# A helical minibinder against a redoxin domain

The chemical problem at this site was that it offered a helical binder mostly loops, with oily side chains, charged groups and bare backbone lying close together. A binder had to cover the nonpolar parts without leaving the polar ones short of partners. The target was a redoxin domain-containing protein from Pseudomonadota, and the binder a 75-residue minibinder.

Target sequence: MKRPVHELGIVGQLAPAWSAQRWVDAQGRPRAPLTLSNLSGRWKILFCFQSWCPGCHSHGAPTMRALVQGLAGQDSVALLAVQTVFEGFEVNTYDAMLGFQAEQRLSIPFAHDPGDAATGLRSDILMRYRTGGTPWFIVIDPQDRVVFNDFHVDADGLVRQVAPGVDSASGEEPLA

Starting binder: MRSYEEMMEYNREKLERQFRKVGLDLSEYPEDLVDIIVEEFAERLAILLYLETLEEIREHLLEIVERARERYRRR

Structure prediction before any mutation:
Amino acid sequence: MKRPVHELGIVGQLAPAWSAQRWVDAQGRPRAPLTLSNLSGRWKILFCFQSWCPGCHSHGAPTMRALVQGLAGQDSVALLAVQTVFEGFEVNTYDAMLGFQAEQRLSIPFAHDPGDAATGLRSDILMRYRTGGTPWFIVIDPQDRVVFNDFHVDADGLVRQVAPGVDSASGEEPLA
Amino acid sequence: MRSYEEMMEYNREKLERQFRKVGLDLSEYPEDLVDIIVEEFAERLAILLYLETLEEIREHLLEIVERARERYRRR
């Protein structure tokens, strides 16, 4: 029996609250947690990753860099990365997240959502958003509904959707 | 920070265990195809959390192999 891809994610539902407690700002400095209420009225684009994940390095982070470039100066859109740990707890650490942020040159807030290896709990966002793994992209609209989630996103198309009237990185090729 | 090769080896070992659990043998595939299978598996690793039966796991792993074969043909 097939498990169809539509059983992943929660498109059409209100976005569950984020429980991650360890956040850093765009420069890797600790900051207070961001929440859906802090970002009320904005689009929220989440990049779910794990530091050990090959695809997060090879296509996930490049996609986010394209989104950061295409949405530069757009205060109506929040771009965030979340390390959604569900395996490799000894490798996908908070410090590994900081390393990933610096290495990938992603000047956006990052959150560590670690689960707990001792109790077998996995990342809260992974479980509540029913993510397919990493990399995973979640788009939450200004009314806090999940409108897109998938392993890949067309960065140019997403820029046009969330910031109409802004050229999506003029002259740049799509990264999808 | 782990190198790409270390990340791939860790995920290959995980994949081999899943293959054995469902009666599949990763060593039957060409090495360059195996690398693609490992990448596809690692990307979709969380899907295993939602599967309940060995048959579901087997079907998922075979779908991963087919995704990898499709990428391999495009090389």

Every structure and binding effect described here was computed, not measured. Each design was made from the current lead, at first the starting binder, and compared with it.

In the starting model, the binder's N-terminus and helix 1 lay over target W52, C53 and P54. Helix 2 ran past target F86 and E87 and made backbone hydrogen bonds to target G132 and T134.

## The end of helix 2 and the loop beyond it

The run began with L51->I, at a binder loop residue that had no steady contact with the target. The resulting binder was predicted to be about as tight as the current lead, which stayed in place. I51 reached target V5, but a few contacts made by the binder's N-terminal region disappeared, so the small gain may have been offset.

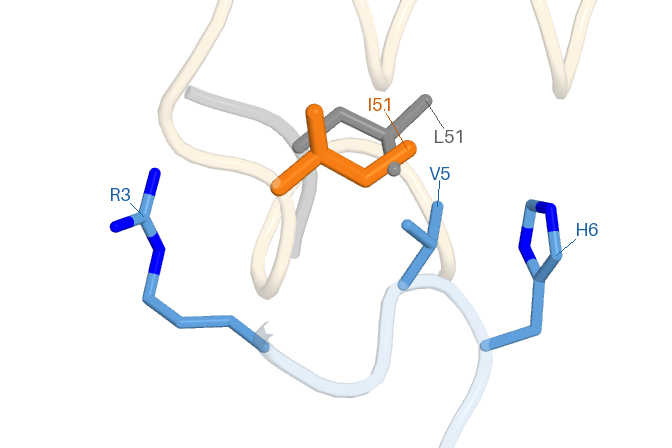
L51->I beside target R3, V5 and H6, with the old side chain gray, the new one orange and the target's residues blue. Throughout, dashed lines are the polar contacts of just the one model drawn; some don't hold up in repeat predictions, and the text doesn't count them.

The next design combined M8->F/A46->V/L49->Q/L51->F. Binder M8 had rested on target P54 and L49 on target F86 and R122, while A46 lay against target F86 and G132, hydrogen bonding to the latter through its backbone. Honestly, the prediction looked like a big step backward, and no reliable pose emerged. A branched valine might have crowded the close backbone approach at position 46, but no single mutation could be blamed.

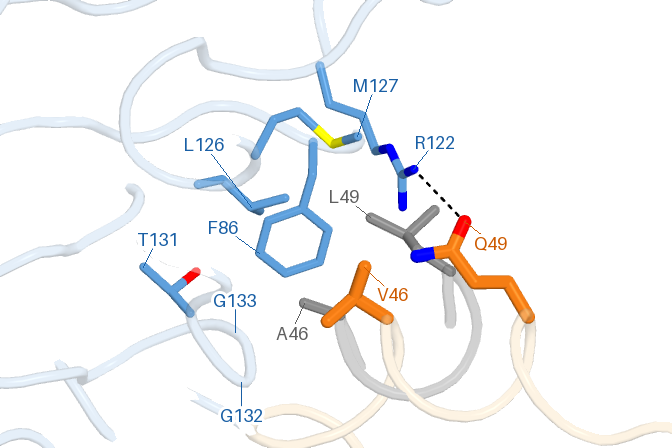
A46->V and L49->Q with target F86, R122, L126, M127 and T131 to G133.

L51->Y then put an aromatic ring at the loop position where leucine had touched nothing consistently. The variant was predicted to bind worse. It could not be placed on the target with confidence, so there were no contacts to explain the loss. Since isoleucine had been tolerated, the loop may suit an aliphatic side chain better than a large ring.

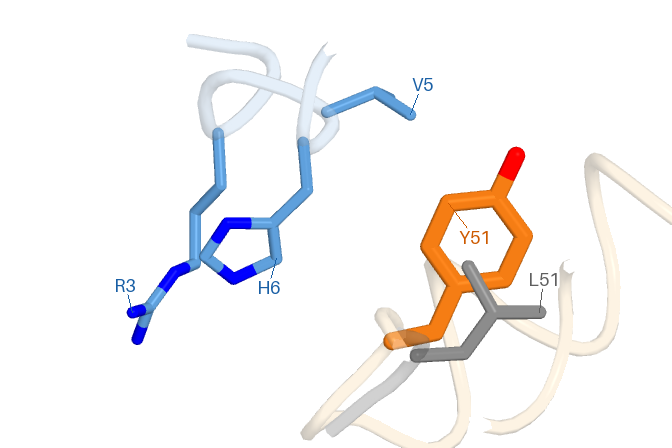
L51->Y near target R3, V5 and H6.

## The N-terminus and helix 3

S3->F replaced a serine just ahead of binder helix 1 that had no lasting contact with the target. The mutation was predicted to stabilize the complex, and this design became the current lead. The pose shifted, and F3 settled against target S51, W52, V91 and A96. The ring probably helped by covering a largely nonpolar patch that serine was too small and polar to use. Elsewhere, binder A46 gained contact with target L126, while binder R2, M7 and M8 each gave up some packing.

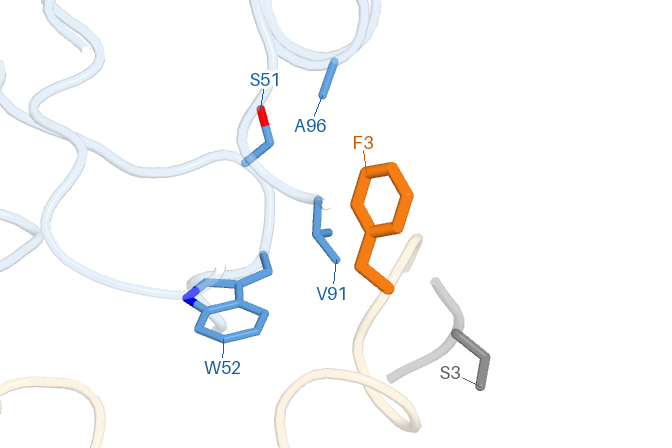
S3->F with target S51, W52, V91 and A96, the old binder laid onto the new pose.

With F3 in place, E56->W altered a residue in binder helix 3 that only grazed target R3 and H6. The resulting binder was predicted to be much looser than the current lead, and the model gave it no dependable pose. So light a contact hardly explained the loss, although glutamate may have offered a favorable charge near the target's basic N-terminus.

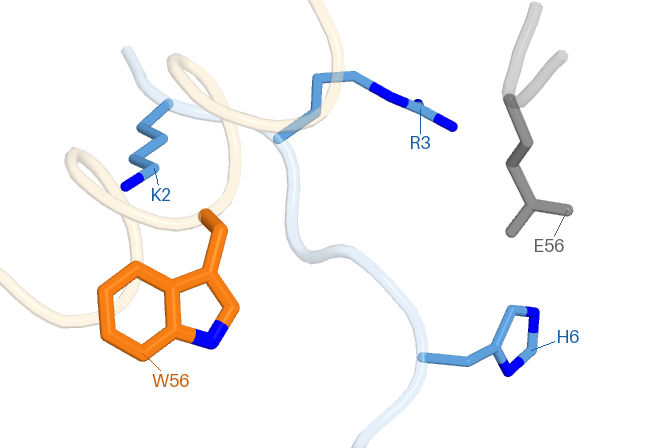
E56->W near target K2, R3 and H6, the variant laid onto the earlier design's pose.

## Around target F86 and E87

L45->T shortened a helix 2 side chain that had leaned on target F86 and E87. In the model, this mutant looked like a step backward. T45 still met F86 but no longer reached E87. Binder E43 also lost its backbone hydrogen bond to target T134, and binder A46 its contact with target L126. Leucine's longer nonpolar side chain probably helped seat this whole stretch.

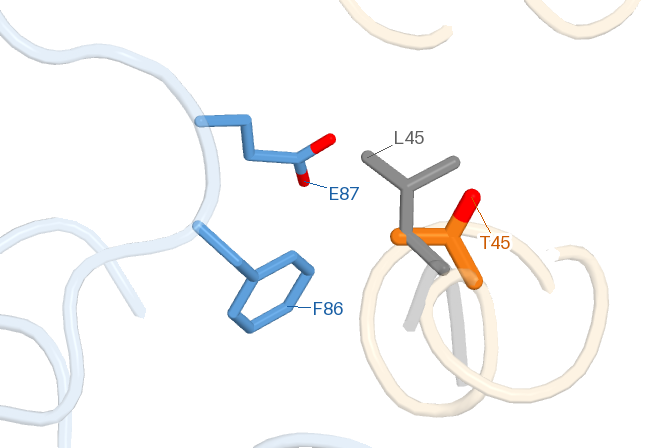
L45->T against target F86 and E87.

In binder helix 1, K14 formed a salt bridge with target E87, and K14->R kept the positive charge there. The variant was predicted to bind worse. R14 made the same salt bridge, so the contacts did not account for the difference. Perhaps the broad guanidinium group fitted less comfortably than lysine's compact amine.

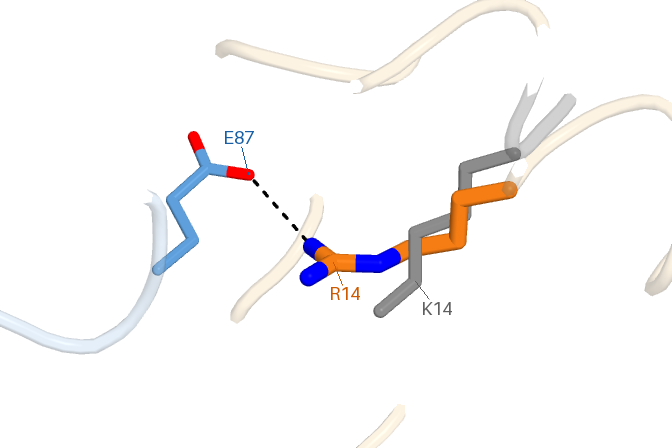
K14->R beside target E87.

K14->N exchanged the same salt-bridging lysine for a short, neutral amide. The computed effect was to destabilize the complex. N14 had no steady contact with the target, presumably lacking both the reach and the charge to engage E87. Taken with the arginine result, this suggested a preference for lysine itself, beyond its charge.

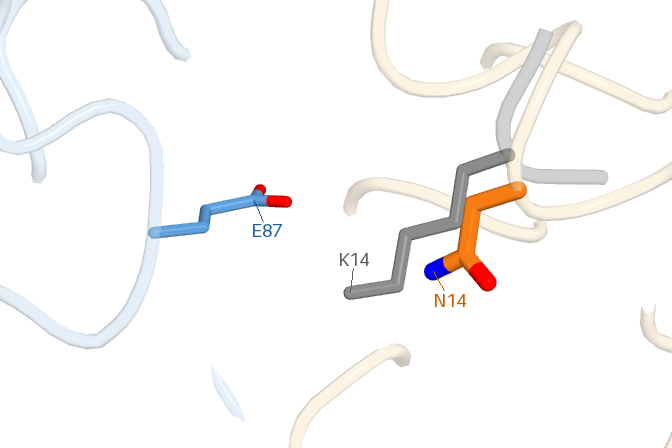
K14->N beside target E87.

A42->K lengthened a helix 2 residue that had only brushed target F86. The resulting binder was predicted to be far looser than the current lead, with no trustworthy pose. The alanine's slight contact said little about why. A long, charged side chain may have disturbed the packing of the binder's own helices or their approach to the target.

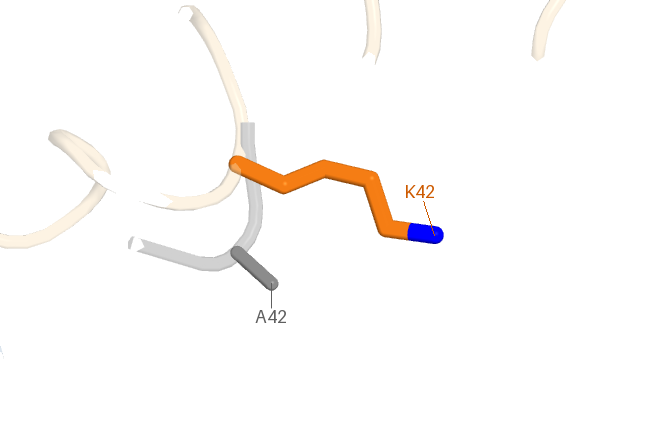
A42->K, with no target residue close enough to be drawn.

## Helix 3 and the flanks of the interface

E56->H returned to the binder glutamate at the fringe of target R3 and H6. This mutant looked like a large step backward in the prediction. H56 made no steady contact and the pose shifted, separating binder A46 from target L126 and costing binder Y50 its packing on target T131. Both replacements at position 56 had removed a negative charge, so the acid may have mattered for long-range attraction or for the binder's own fold.

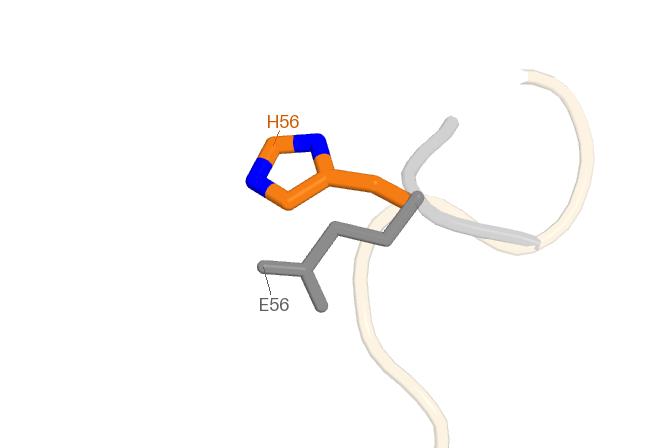
E56->H, with the old binder laid onto the new pose and no target residue close enough to be drawn.

The following design carried M1->S/E39->W/Y50->T/E55->Q. Binder M1 had lain on target P54 and H57, whereas E39 and E55 had no regular partners on the target. Binder Y50 had touched target H6, L8, R130 and T131 and hydrogen bonded to the backbone of L126 and T131, with a backbone bond of its own to H6. The variant was predicted to bind much worse and had no convincing pose. Trimming side chains at both ends of the interface was a plausible cause, though the mutations could not be separated.

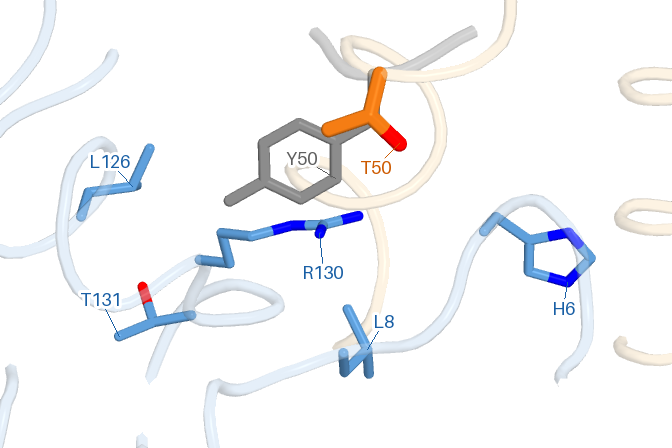
Y50->T among target H6, L8, L126, R130 and T131.

M7->F changed a helix 1 methionine that sat on target W52 and P54. It was predicted to stabilize the complex, and the design became the current lead. F7 kept those contacts and added target C53. In helix 2, binder A46 and I47 showed backbone hydrogen bonds to target G132, as they had at the start, and I47 gained contact with target F151. A rigid ring probably fitted the tryptophan and proline surfaces better than flexible methionine, steadying the wider interface.

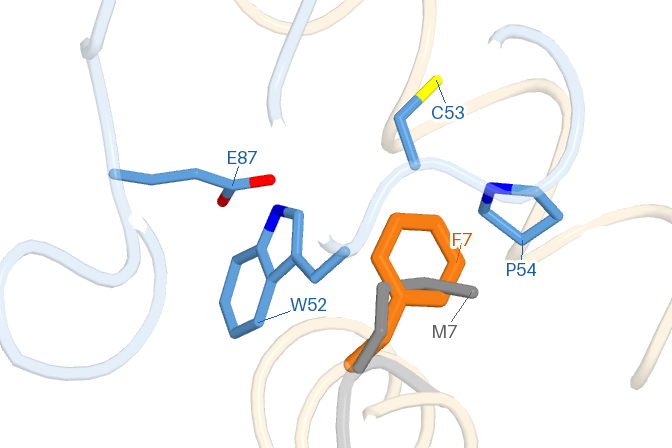
M7->F with target W52, C53, P54 and E87.

In this lead, binder Y50 lay against target R130 and T131 and hydrogen bonded to the T131 backbone. With Y50->Q, the binder was predicted to be about as tight as before, and the lead was kept. Q50 hydrogen bonded to R130 instead, while at target E87 binder Y10 took over a hydrogen bond from binder N11. A long polar side chain could apparently stand in for the ring at this edge.

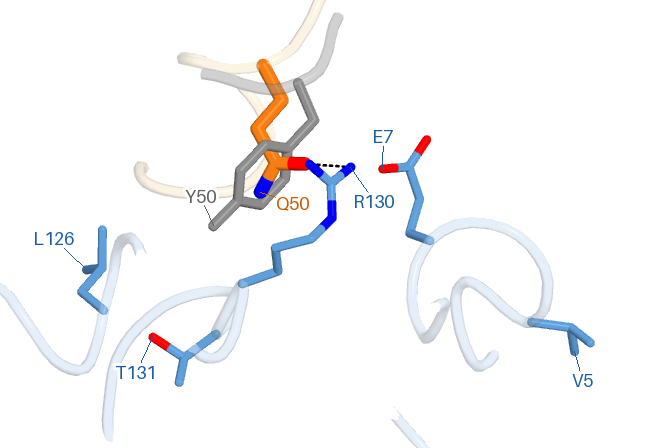
Y50->Q with target V5, E7, L126, R130 and T131.

## The backbone pairing and the W52 patch

E43->T altered a helix 2 residue whose side chain touched target C53 and hydrogen bonded to the backbone of target G55, while its own backbone paired with target T134. The mutant looked like a step backward in the model. T43 kept the T134 bond and met target F151, but the C53 and G55 contacts went, as did binder I47's contact with F151. Those losses need not have been the cause, since a side chain branching so near the main chain may simply have fitted poorly.

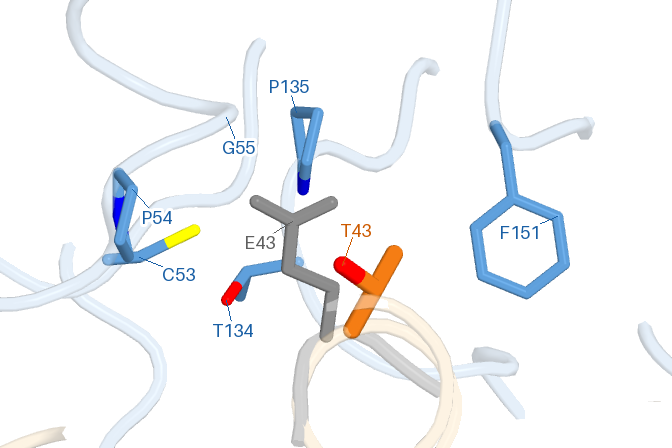
E43->T with target C53, P54, G55, T134, P135 and F151.

F3->I swapped the binder ring covering target S51, W52, V91 and A96 for an aliphatic group. The variant was predicted to bind about as well, and the lead did not change. I3 held all those contacts except A96, although binder M1 came away from target P54 and H57. The patch seemed to need nonpolar bulk more than aromaticity.

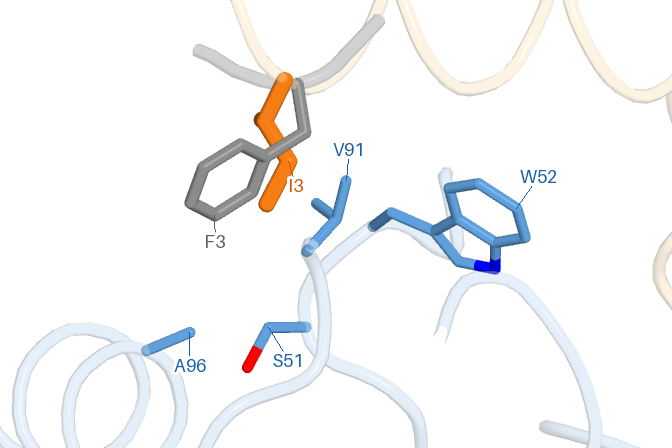
F3->I against target S51, W52, V91 and A96.

F3->S restored the starting serine in place of that same ring. The reversion was predicted to destabilize the complex. S3 only skimmed target W52 and V91, and binder M1 again lost its contacts. Since M1 had also let go in the isoleucine design without a net cost, the uncovered patch was the likelier reason.

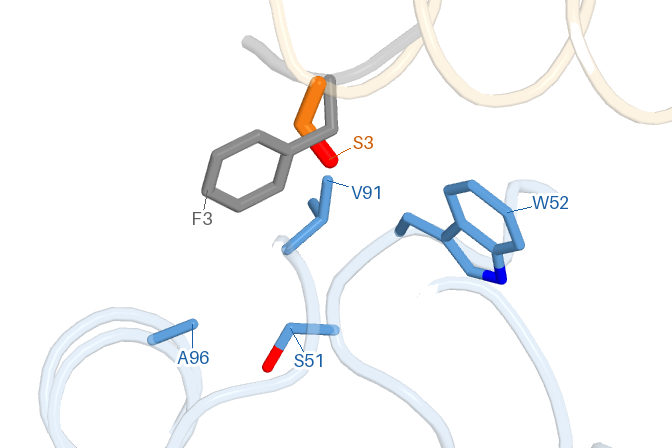
F3->S against target S51, W52, V91 and A96.

E43->G/I47->V/L49->Q/T53->S came next. Binder E43 had engaged target C53, G55 and T134, and binder I47 had touched target G132 and F151, with a backbone bond to G132. Binder L49 had rested on target R122, and T53 had no steady contact. The resulting binder was predicted to be tighter and became the current lead.

G43 kept only the backbone bond to T134, so the glutamate's side-chain contacts were dispensable in this setting. V47 kept the G132 bond and touched target L8, Q49 added a hydrogen bond to R122, and S53 stayed clear of the target. Smaller side chains may have eased the backbone pairing, and an amide may have suited the arginine better than leucine, but none could be credited alone. L49->Q had also been in the earlier combination that fared badly.

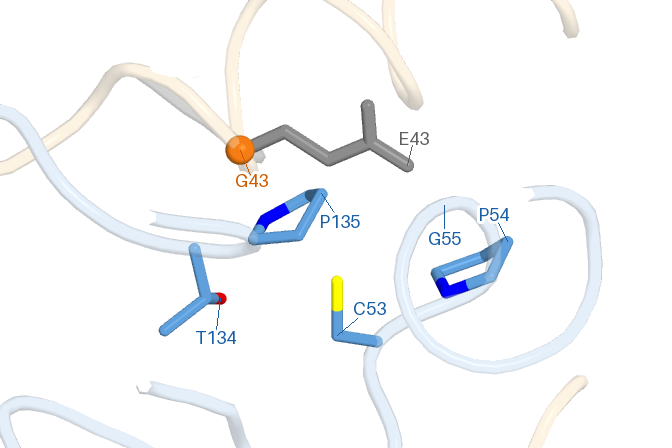
E43->G with target C53, P54, G55, T134 and P135.

On this lead came F3->Y/N11->L/E39->D/Y50->G. Binder F3 had covered the target's W52 patch, N11 had hydrogen bonded to target E87, E39 had touched target P54, and Y50 had lain on target L8 and R130. The mutant looked like a major step backward in the prediction, with no reliable pose. It put a hydroxyl on the ring at a nonpolar patch, removed a polar partner of E87, shortened an acid and deleted a large side chain, any of which could have contributed.

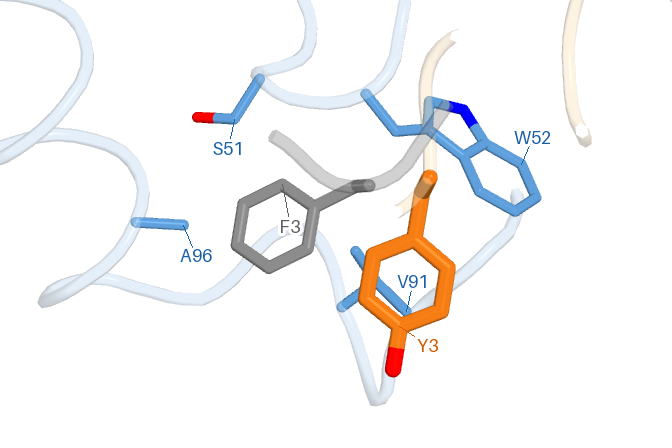
F3->Y against target S51, W52, V91 and A96.

## What this target wants

The best design carried S3->F/M7->F/E43->G/I47->V/L49->Q/T53->S. It was predicted to bind far better than the starting binder, and its interface was modelled with confidence.

Final binder: MRFYEEFMEYNREKLERQFRKVGLDLSEYPEDLVDIIVEEFAGRLAVLQYLESLEEIREHLLEIVERARERYRRR

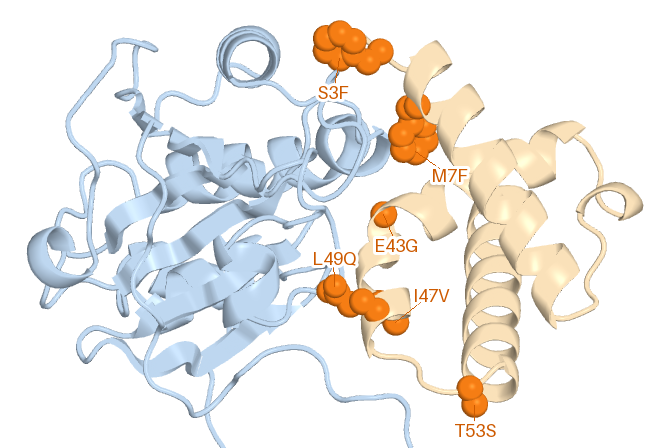
The whole final complex, with the target pale blue, the binder pale orange and the side chains that differ from the start as orange spheres.

The predictions favored nonpolar cover around target W52, P54 and V91, with phenylalanine or isoleucine at binder position 3 and phenylalanine at 7. Around target F86 and E87, they favored keeping leucine at binder 45 and lysine at 14, with Y10 and N11 also meeting E87 in the final model.

Along the target's G132 to T134 loop, the favored arrangement was backbone hydrogen bonding from small residues, binder G43, A46 and V47, with Q49 facing target R122. The changes at 43, 47 and 49 were supported only as part of a group. Near target R130, tyrosine or glutamine served at binder position 50.

The predictions argued against serine at binder position 3, arginine or asparagine at 14, lysine at 42, threonine at 43 or 45, and tyrosine at 51. They also favored leaving binder E56 alone, a reminder that a residue can matter while making almost no contact with the target.